The target is a bacterial DNA-binding transcriptional regulator of the MarR family.

Target sequence: MSDHDETFTAALETARRLHRSTTALSRRLLADRPAEGMSTTKLGVLGQLHREGPATATALAAYLRIQPQSLTRLLADLEGQGHIARRPDAADRRQVRIEITDTGRRALFGDVHGRRTALARAMITTLTPTERELLRLAAGLMDRLADADPGPNNPISEEGDA

Starting minibinder sequence: SSYLAELQKNLSLPNAFSELKRFSAIFERKKDSMSKKERREFLEALEYLFDFFFEMERKGIDPEKARKATSALSYMIYYLDRQ

In silico complex, binder last:
Amino acid sequence: MSDHDETFTAALETARRLHRSTTALSRRLLADRPAEGMSTTKLGVLGQLHREGPATATALAAYLRIQPQSLTRLLADLEGQGHIARRPDAADRRQVRIEITDTGRRALFGDVHGRRTALARAMITTLTPTERELLRLAAGLMDRLADADPGPNNPISEEGDA
Amino acid sequence: SSYLAELQKNLSLPNAFSELKRFSAIFERKKDSMSKKERREFLEALEYLFDFFFEMERKGIDPEKARKATSALSYMIYYLDRQ
Repeated sequence: MSDHDETFTAALETARRLHRSTTALSRRLLADRPAEGMSTTKLGVLGQLHREGPATATALAAYLRIQPQSLTRLLADLEGQGHIARRPDAADRRQVRIEITDTGRRALFGDVHGRRTALARAMITTLTPTERELLRLAAGLMDRLADADPGPNNPISEEGDA
Repeated sequence: SSYLAELQKNLSLPNAFSELKRFSAIFERKKDSMSKKERREFLEALEYLFDFFFEMERKGIDPEKARKATSALSYMIYYLDRQ
């Protein structure tokens, strides 16, 4: 067995653990809602509109995997709160596109702040200062991995990352 | 050093709005020309500023201006996240 085979086997084991751990941590962040927080479904709508831009109600319902009639009341609530706006679709004026507003973006990012604050408190109560520093360095490594350029059939990349 | 590192050293209540103005000027100048790496670093700084002003508003410290700050910052983050 070559050194390359052993190196890949070890990396695969680490990748499995990392994938499992980051998935669990991500679920924790979604579950740690502030008491005053917006519902998960409302945050899902705002988050989708933030990431992908304006969308029809049909597209949002499909993404969120909910019934269209459930979405109708939720969108009315968000619009009444000023978090979304409705615009005619440029391609089909019978269609309405829903977009996030400045107030909606503030609400979305305020929720993110609350979840991150809850995680920071958990880090202080469960981790040592050294472990928190190791986690900070690991987050930097995760950023580098997320930015890496995977090419088709390119098992090893020599491209340097900053 | 990174945008975030400098901001973490310098950000305080007396200079919060001047830092917002400085980062807004950088945004307007470079929003369409940042590299992927620079955009990530700038977004981290914008999020740090957002958190700062969000807490200012919650604590009742200059809350109308803090709300305007979080609105402006959320737009900048939105703009850059769609690049």

All structures and changes in binding were predicted by computation, and none was checked by experiment.

## Round 1: R40K/R67Y/R82Q

In the starting binder, R40 on helix 3 formed a salt bridge with target D147. On helix 4, R67 lay against the like-charged target R106, and R82 grazed the target around H50. The variant's predicted interface was worse than the starting one. No reliable pose emerged, so the loss could not be traced to a contact.

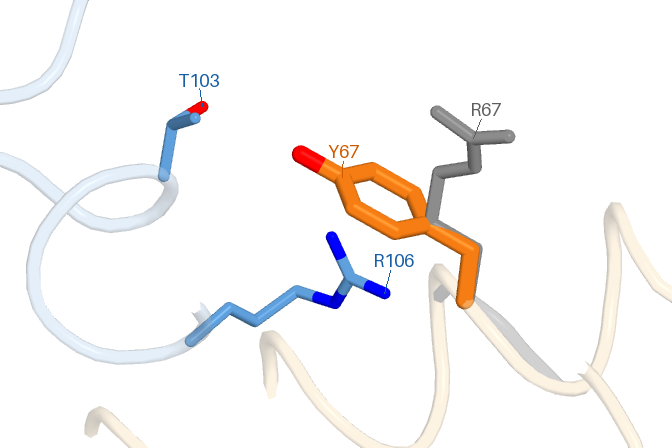
R67Y overlaid on the earlier pose near target T103 and R106, with the old side chain gray, the new one orange and target residues blue. Only one of the repeated predictions is pictured each time, with dashes for its possible hydrogen bonds; a bond that most other predictions lack is treated as absent in the text.

## Round 2: K37Y/R40Y/E57Y

On binder helix 3, R40 and E57 paired with target D147 and R106 respectively, while K37 had no steady partner. Set against the current lead, the variant was inferior in modelled binding and could not be placed with confidence. Trading two salt bridges for uncharged rings was a plausible cause.

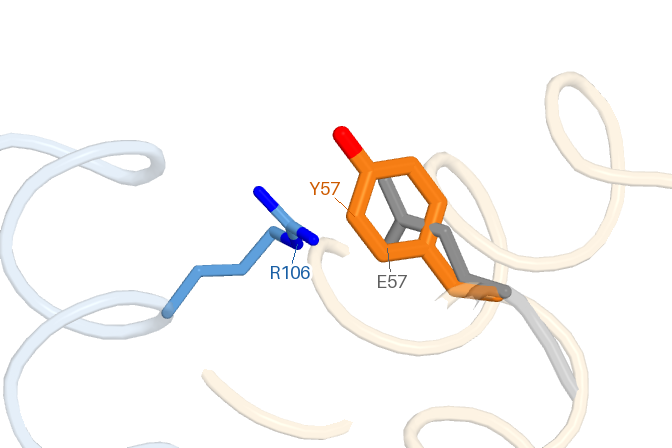
E57Y overlaid on the earlier pose beside target R106.

## Round 3: F50W/R58K

Binder F50 rested on target F109 and G110, while R58, also on helix 3, made no lasting contact. In the prediction, this pair looked like a wash, and it was not kept. W50 held the same partners, but binder F54, E55 and Y78 lost their packing against target G110, H113 and I100 respectively, perhaps offsetting any benefit of the larger ring.

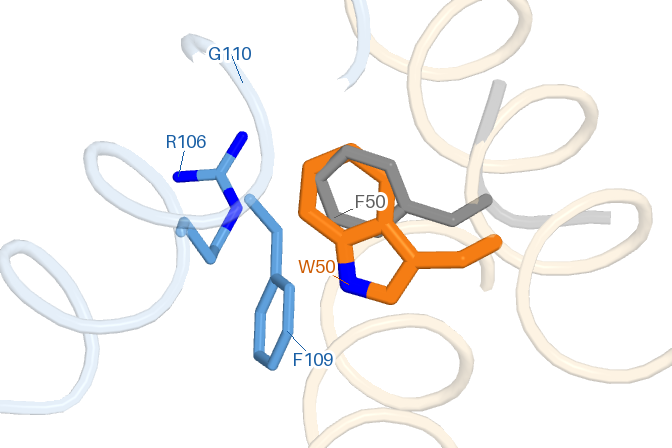
F50W with target R106, F109 and G110.

## Round 4: S74Q/Y75Q/R82N

On binder helix 4, S74 sat against target R105 and F109, while Y75 and R82 only brushed the target. These edits were predicted to be detrimental to binding. The pose was uncertain, but glutamine may have been too long for the space serine occupied.

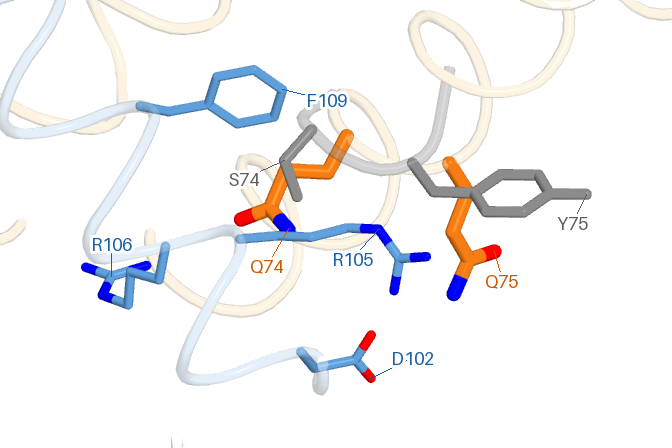
S74Q and Y75Q with target D102, R105, R106 and F109.

## Round 5: E47Q/Y75W/Y78F

Binder E47 formed a salt bridge with target R116, Y75 skimmed target R105, and Y78 nestled against target H50, I100 and R105. The computed interface was poorer than the current lead's, with no dependable pose. Losing the charge at 47 or the hydroxyl at 78 could have contributed, as could the added bulk at 75.

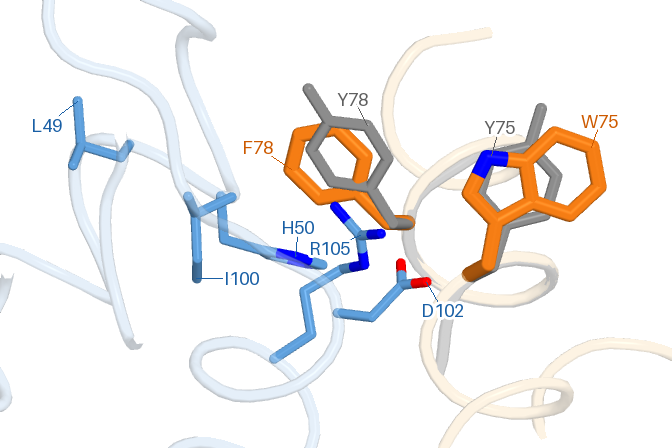
Y78F and Y75W overlaid on the earlier pose near target H50, I100 and R105.

## Round 6: K36H/E55D/E57I

Along binder helix 3, K36 barely reached target D147, E55 hydrogen-bonded to target H113, and E57 paired with target R106. Compared with the current lead, predicted binding was inferior. No clear pose resulted, though the shorter aspartate may have fallen short of the histidine, and isoleucine could not form a salt bridge.

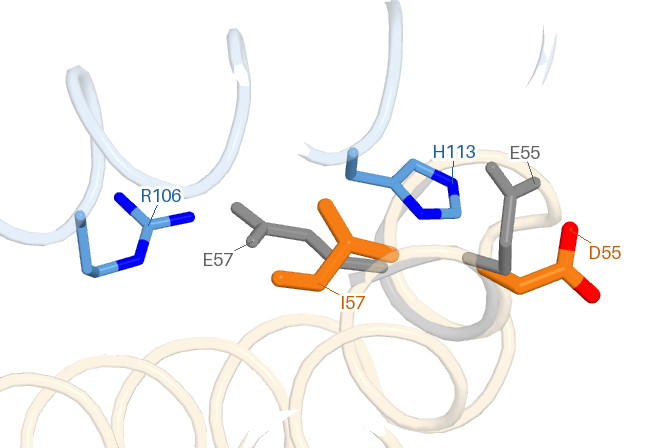
E55D and E57I overlaid on the earlier pose with target R106 and H113.

## Round 7: F50Y/F54M

Binder F50 and F54, a helical turn apart, together covered target F109, G110 and H113. The modelled variant looked like a step backward, and its placement was unresolved. A hydroxyl at 50 may have been hard to bury, or flexible methionine may have covered the glycine less well than a flat ring.

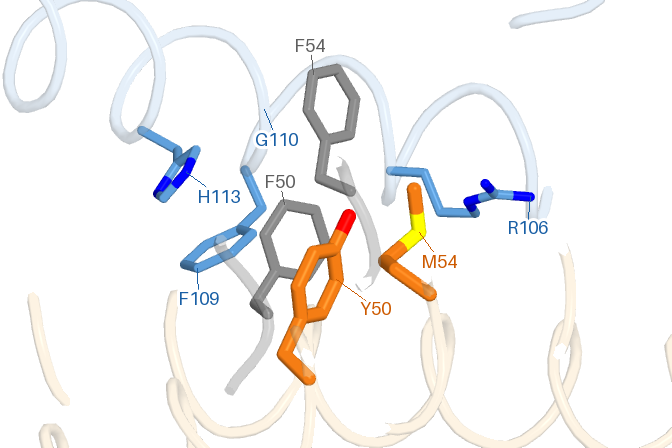
F50Y and F54M with target F109, G110 and H113.

## Round 8: R40L/Y78F

These edits replaced binder R40, the partner of target D147, and binder Y78, which touched target H50, I100 and R105. They were predicted to harm binding and gave no trustworthy pose. Leucine could not keep the salt bridge. Y78F had now appeared in two losing variants, though never alone.

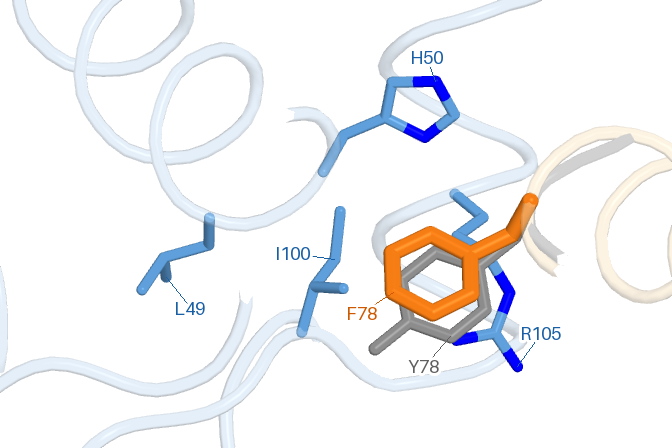
Y78F overlaid on the earlier pose near target H50, I100 and R105.

## Round 9: K36P/K37E

Binder K36 lightly touched target D147, and K37 had no regular contact. The predicted interface fell below that of the current lead, with no settled pose. The old contacts did not explain this, but proline may have disturbed helix 3, or the more negative charge may have been unwelcome near target D147.

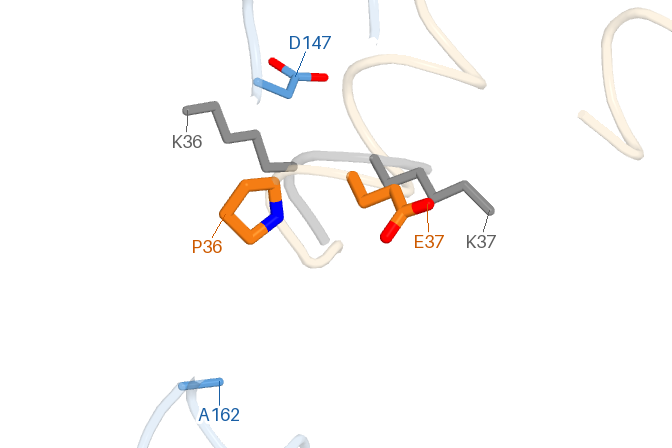
K36P and K37E with target D147 and A162.

## Round 10: L43I/F50W/D81Y

Binder L43 had no steady target contact, F50 lay on target F109 and G110, and D81, near the end of helix 4, hydrogen-bonded to target H50. Set against the current lead, this variant was far superior in predicted binding, and all three edits were carried forward.

Y81 packed against target H50 and R51 and hydrogen-bonded to R51, while binder I77 also gained contact with H50. W50 now lay on target F109 and H113, binder F54 lost target G110, and I43 remained without a partner. Since F50W had brought no gain alongside R58K, tyrosine's longer reach and broad ring were the likeliest explanation, although D81Y was never isolated.

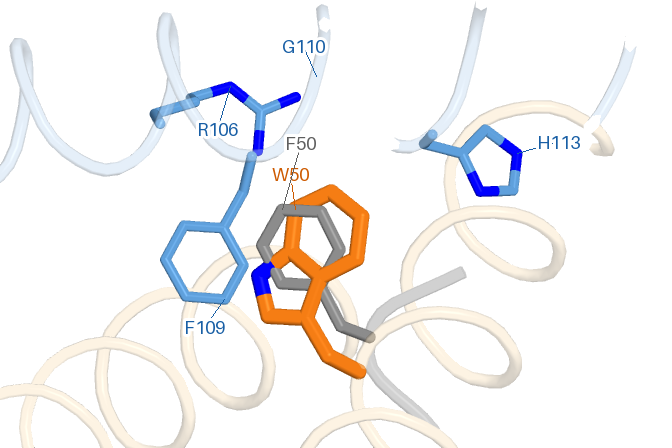
F50W with target R106, F109, G110 and H113.

## Round 11: R40K/F54Y

In the current lead, R40 paired with target D147, and F54 touched only target H113. The computed result looked like an improvement, and both edits were kept. K40 preserved the salt bridge, while Y54 covered target G110 as well as H113. The recovered packing may explain the gain, since glycine leaves backbone exposed for a ring to lie on, but the two edits were not separated.

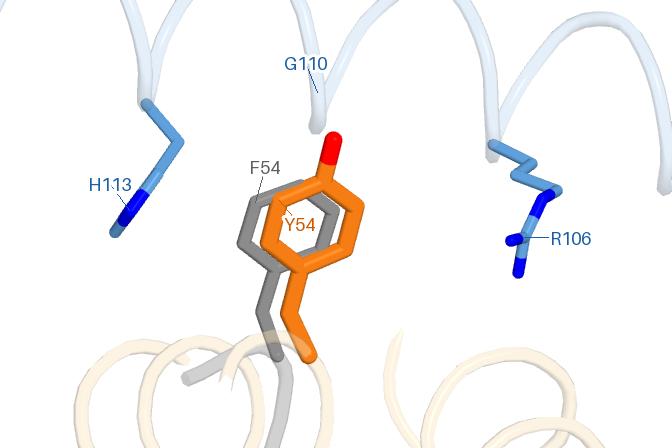
F54Y with target R106, G110 and H113.

## Round 12: D51S/S74W/Y78L

Binder D51 hydrogen-bonded to target H113, and S74 by now did so to target R105. Binder Y78 still lay against target H50, I100 and R105. The edits were predicted to be highly detrimental, leaving no credible pose. Tryptophan may have crowded position 74, while the smaller residues at 51 and 78 probably gave up contacts.

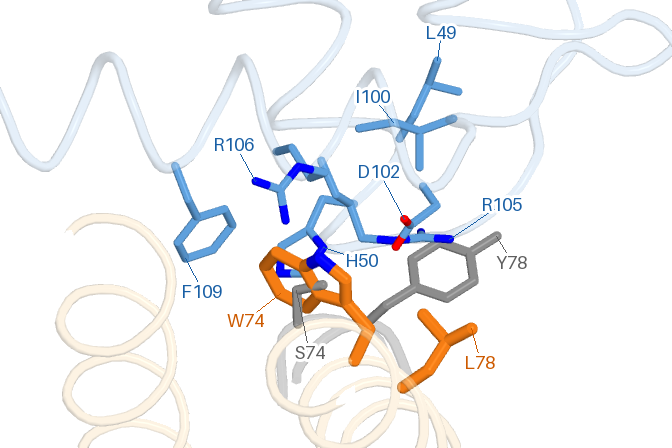
S74W and Y78L with target H50, I100, R105 and F109.

## Round 13: E55D/R67M/R82F

Binder E55 hydrogen-bonded to target H113, R67 leaned on target R106, and R82 now touched G53 in a target loop. The modelled interface was far worse than the current lead's, and its geometry was uncertain. Any relief of charge repulsion at 67 was apparently outweighed, with the shortening of E55 again one suspect.

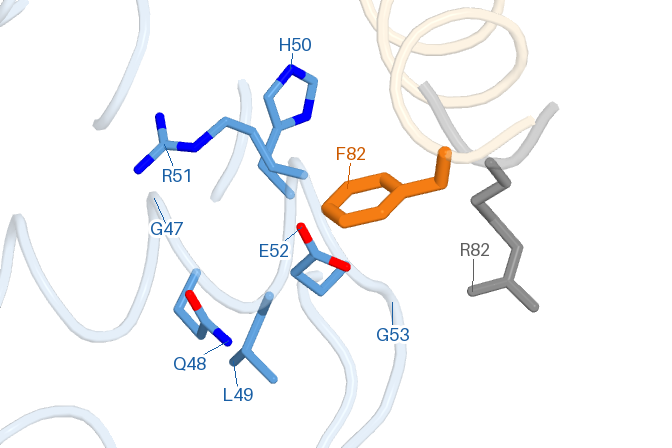
R82F overlaid on the earlier pose beside target G47 through G53.

## Round 14: Y54E/E55T/R67Q

Binder Y54 covered target G110 and H113, E55 bonded to the same histidine, and R67 met target R106. Beside the current lead, the variant was far inferior in expected binding and found no convincing placement. Removing a ring and a long hydrogen-bond partner together may have stripped too much from around target H113.

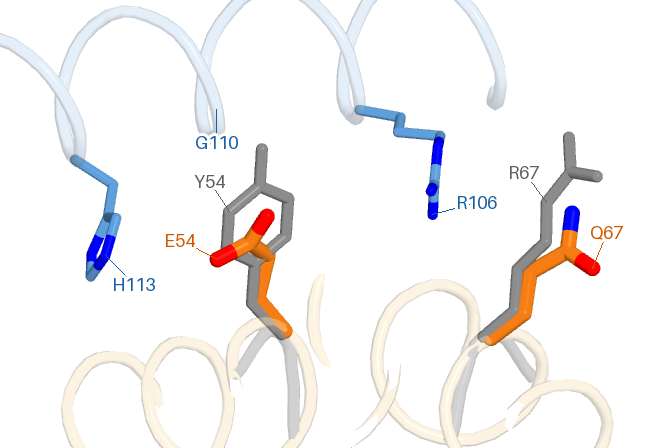
Y54E and R67Q overlaid on the earlier pose with target R106, G110 and H113.

## Round 15: E55Q/Y81E

Binder E55 engaged target H113, and Y81 lay across target H50 and R51. In the prediction, this looked like a large step backward, with no reliable contacts to inspect. Glutamate could in principle pair with target R51, so the result suggested that ring packing at 81, the charge at 55, or both mattered more.

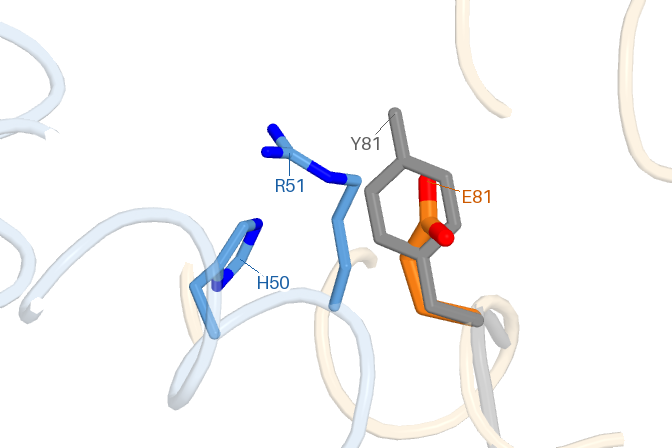
Y81E overlaid on the earlier pose with target H50 and R51.

## Round 16: Y54I/Y75H/Y81V

Three binder tyrosines were replaced: Y54 on target G110 and H113, Y75 on target R105, and Y81 on target H50 and R51. The change was predicted to damage binding severely, and the pose was undetermined. Isoleucine and valine, both short and branched, probably could not span the surfaces the rings had covered.

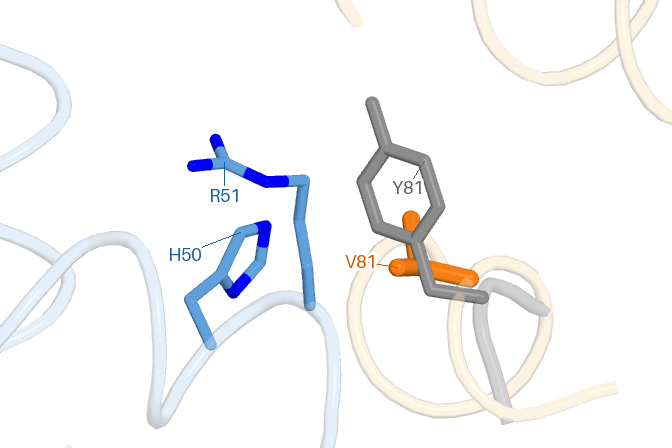
Y81V overlaid on the earlier pose with target H50 and R51.

## Round 17: L20F/R67K/L73V

Binder L20 on helix 2 and L73 on helix 4 had no consistent target contact, while R67 pressed against target R106. The predicted interface was better than the current lead's, and all three edits were kept. K67 retained both the packing and the like-charge contact, and F20 and V73 gained no partners. The contacts did not explain the gain, which might reflect altered packing within the binder.

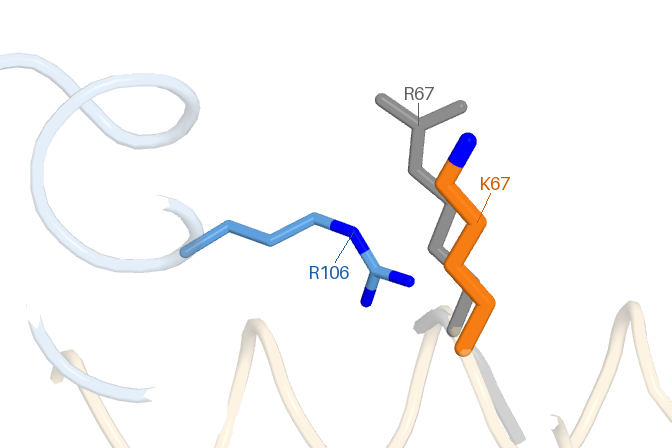
R67K beside target R106.

## What the predictions favor

The best design carried L20F/R40K/L43I/F50W/F54Y/R67K/L73V/D81Y. It had a confidently modelled interface and was predicted to bind far better than the start.

Final sequence: SSYLAELQKNLSLPNAFSEFKRFSAIFERKKDSMSKKERKEFIEALEYLWDFFYEMERKGIDPEKAKKATSAVSYMIYYLYRQ

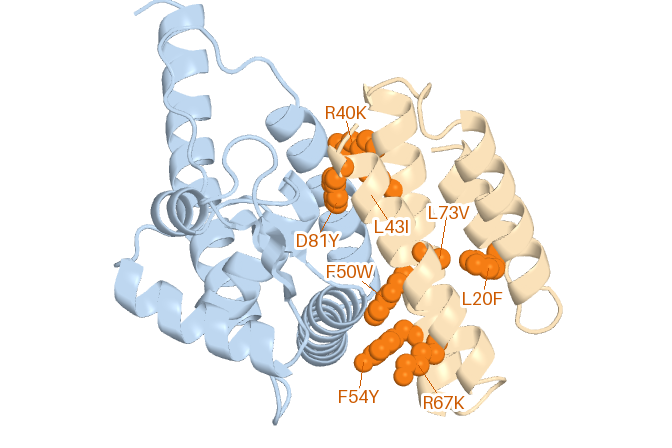
The final complex, with the target pale blue, the binder pale orange and side chains that differ from the start as orange spheres.

The predictions favored aromatic side chains along binder helices 3 and 4. W50 and Y54 covered target F109, G110 and H113, while Y75, Y78 and Y81 covered target H50, R51, I100 and R105. Hydrophobic binder I77 linked the two patches.

Around this core, the preferred design had acidic D51 and E55 bonding to target H113, and small polar S71 and S74 bonding to target D102 and R105. Binder K40 and E57 supplied opposite charges for target D147 and R106. Like-charge contacts, binder E44 near target D143 and binder K67 near target R106, were tolerated.

Every variant combined edits, so the cautions are inferences. The predictions argued against non-aromatic residues at binder positions 54, 78 and 81, bulk at 74, a shorter or neutral residue at 55, loss of charge at 40 or 57, and proline in helix 3.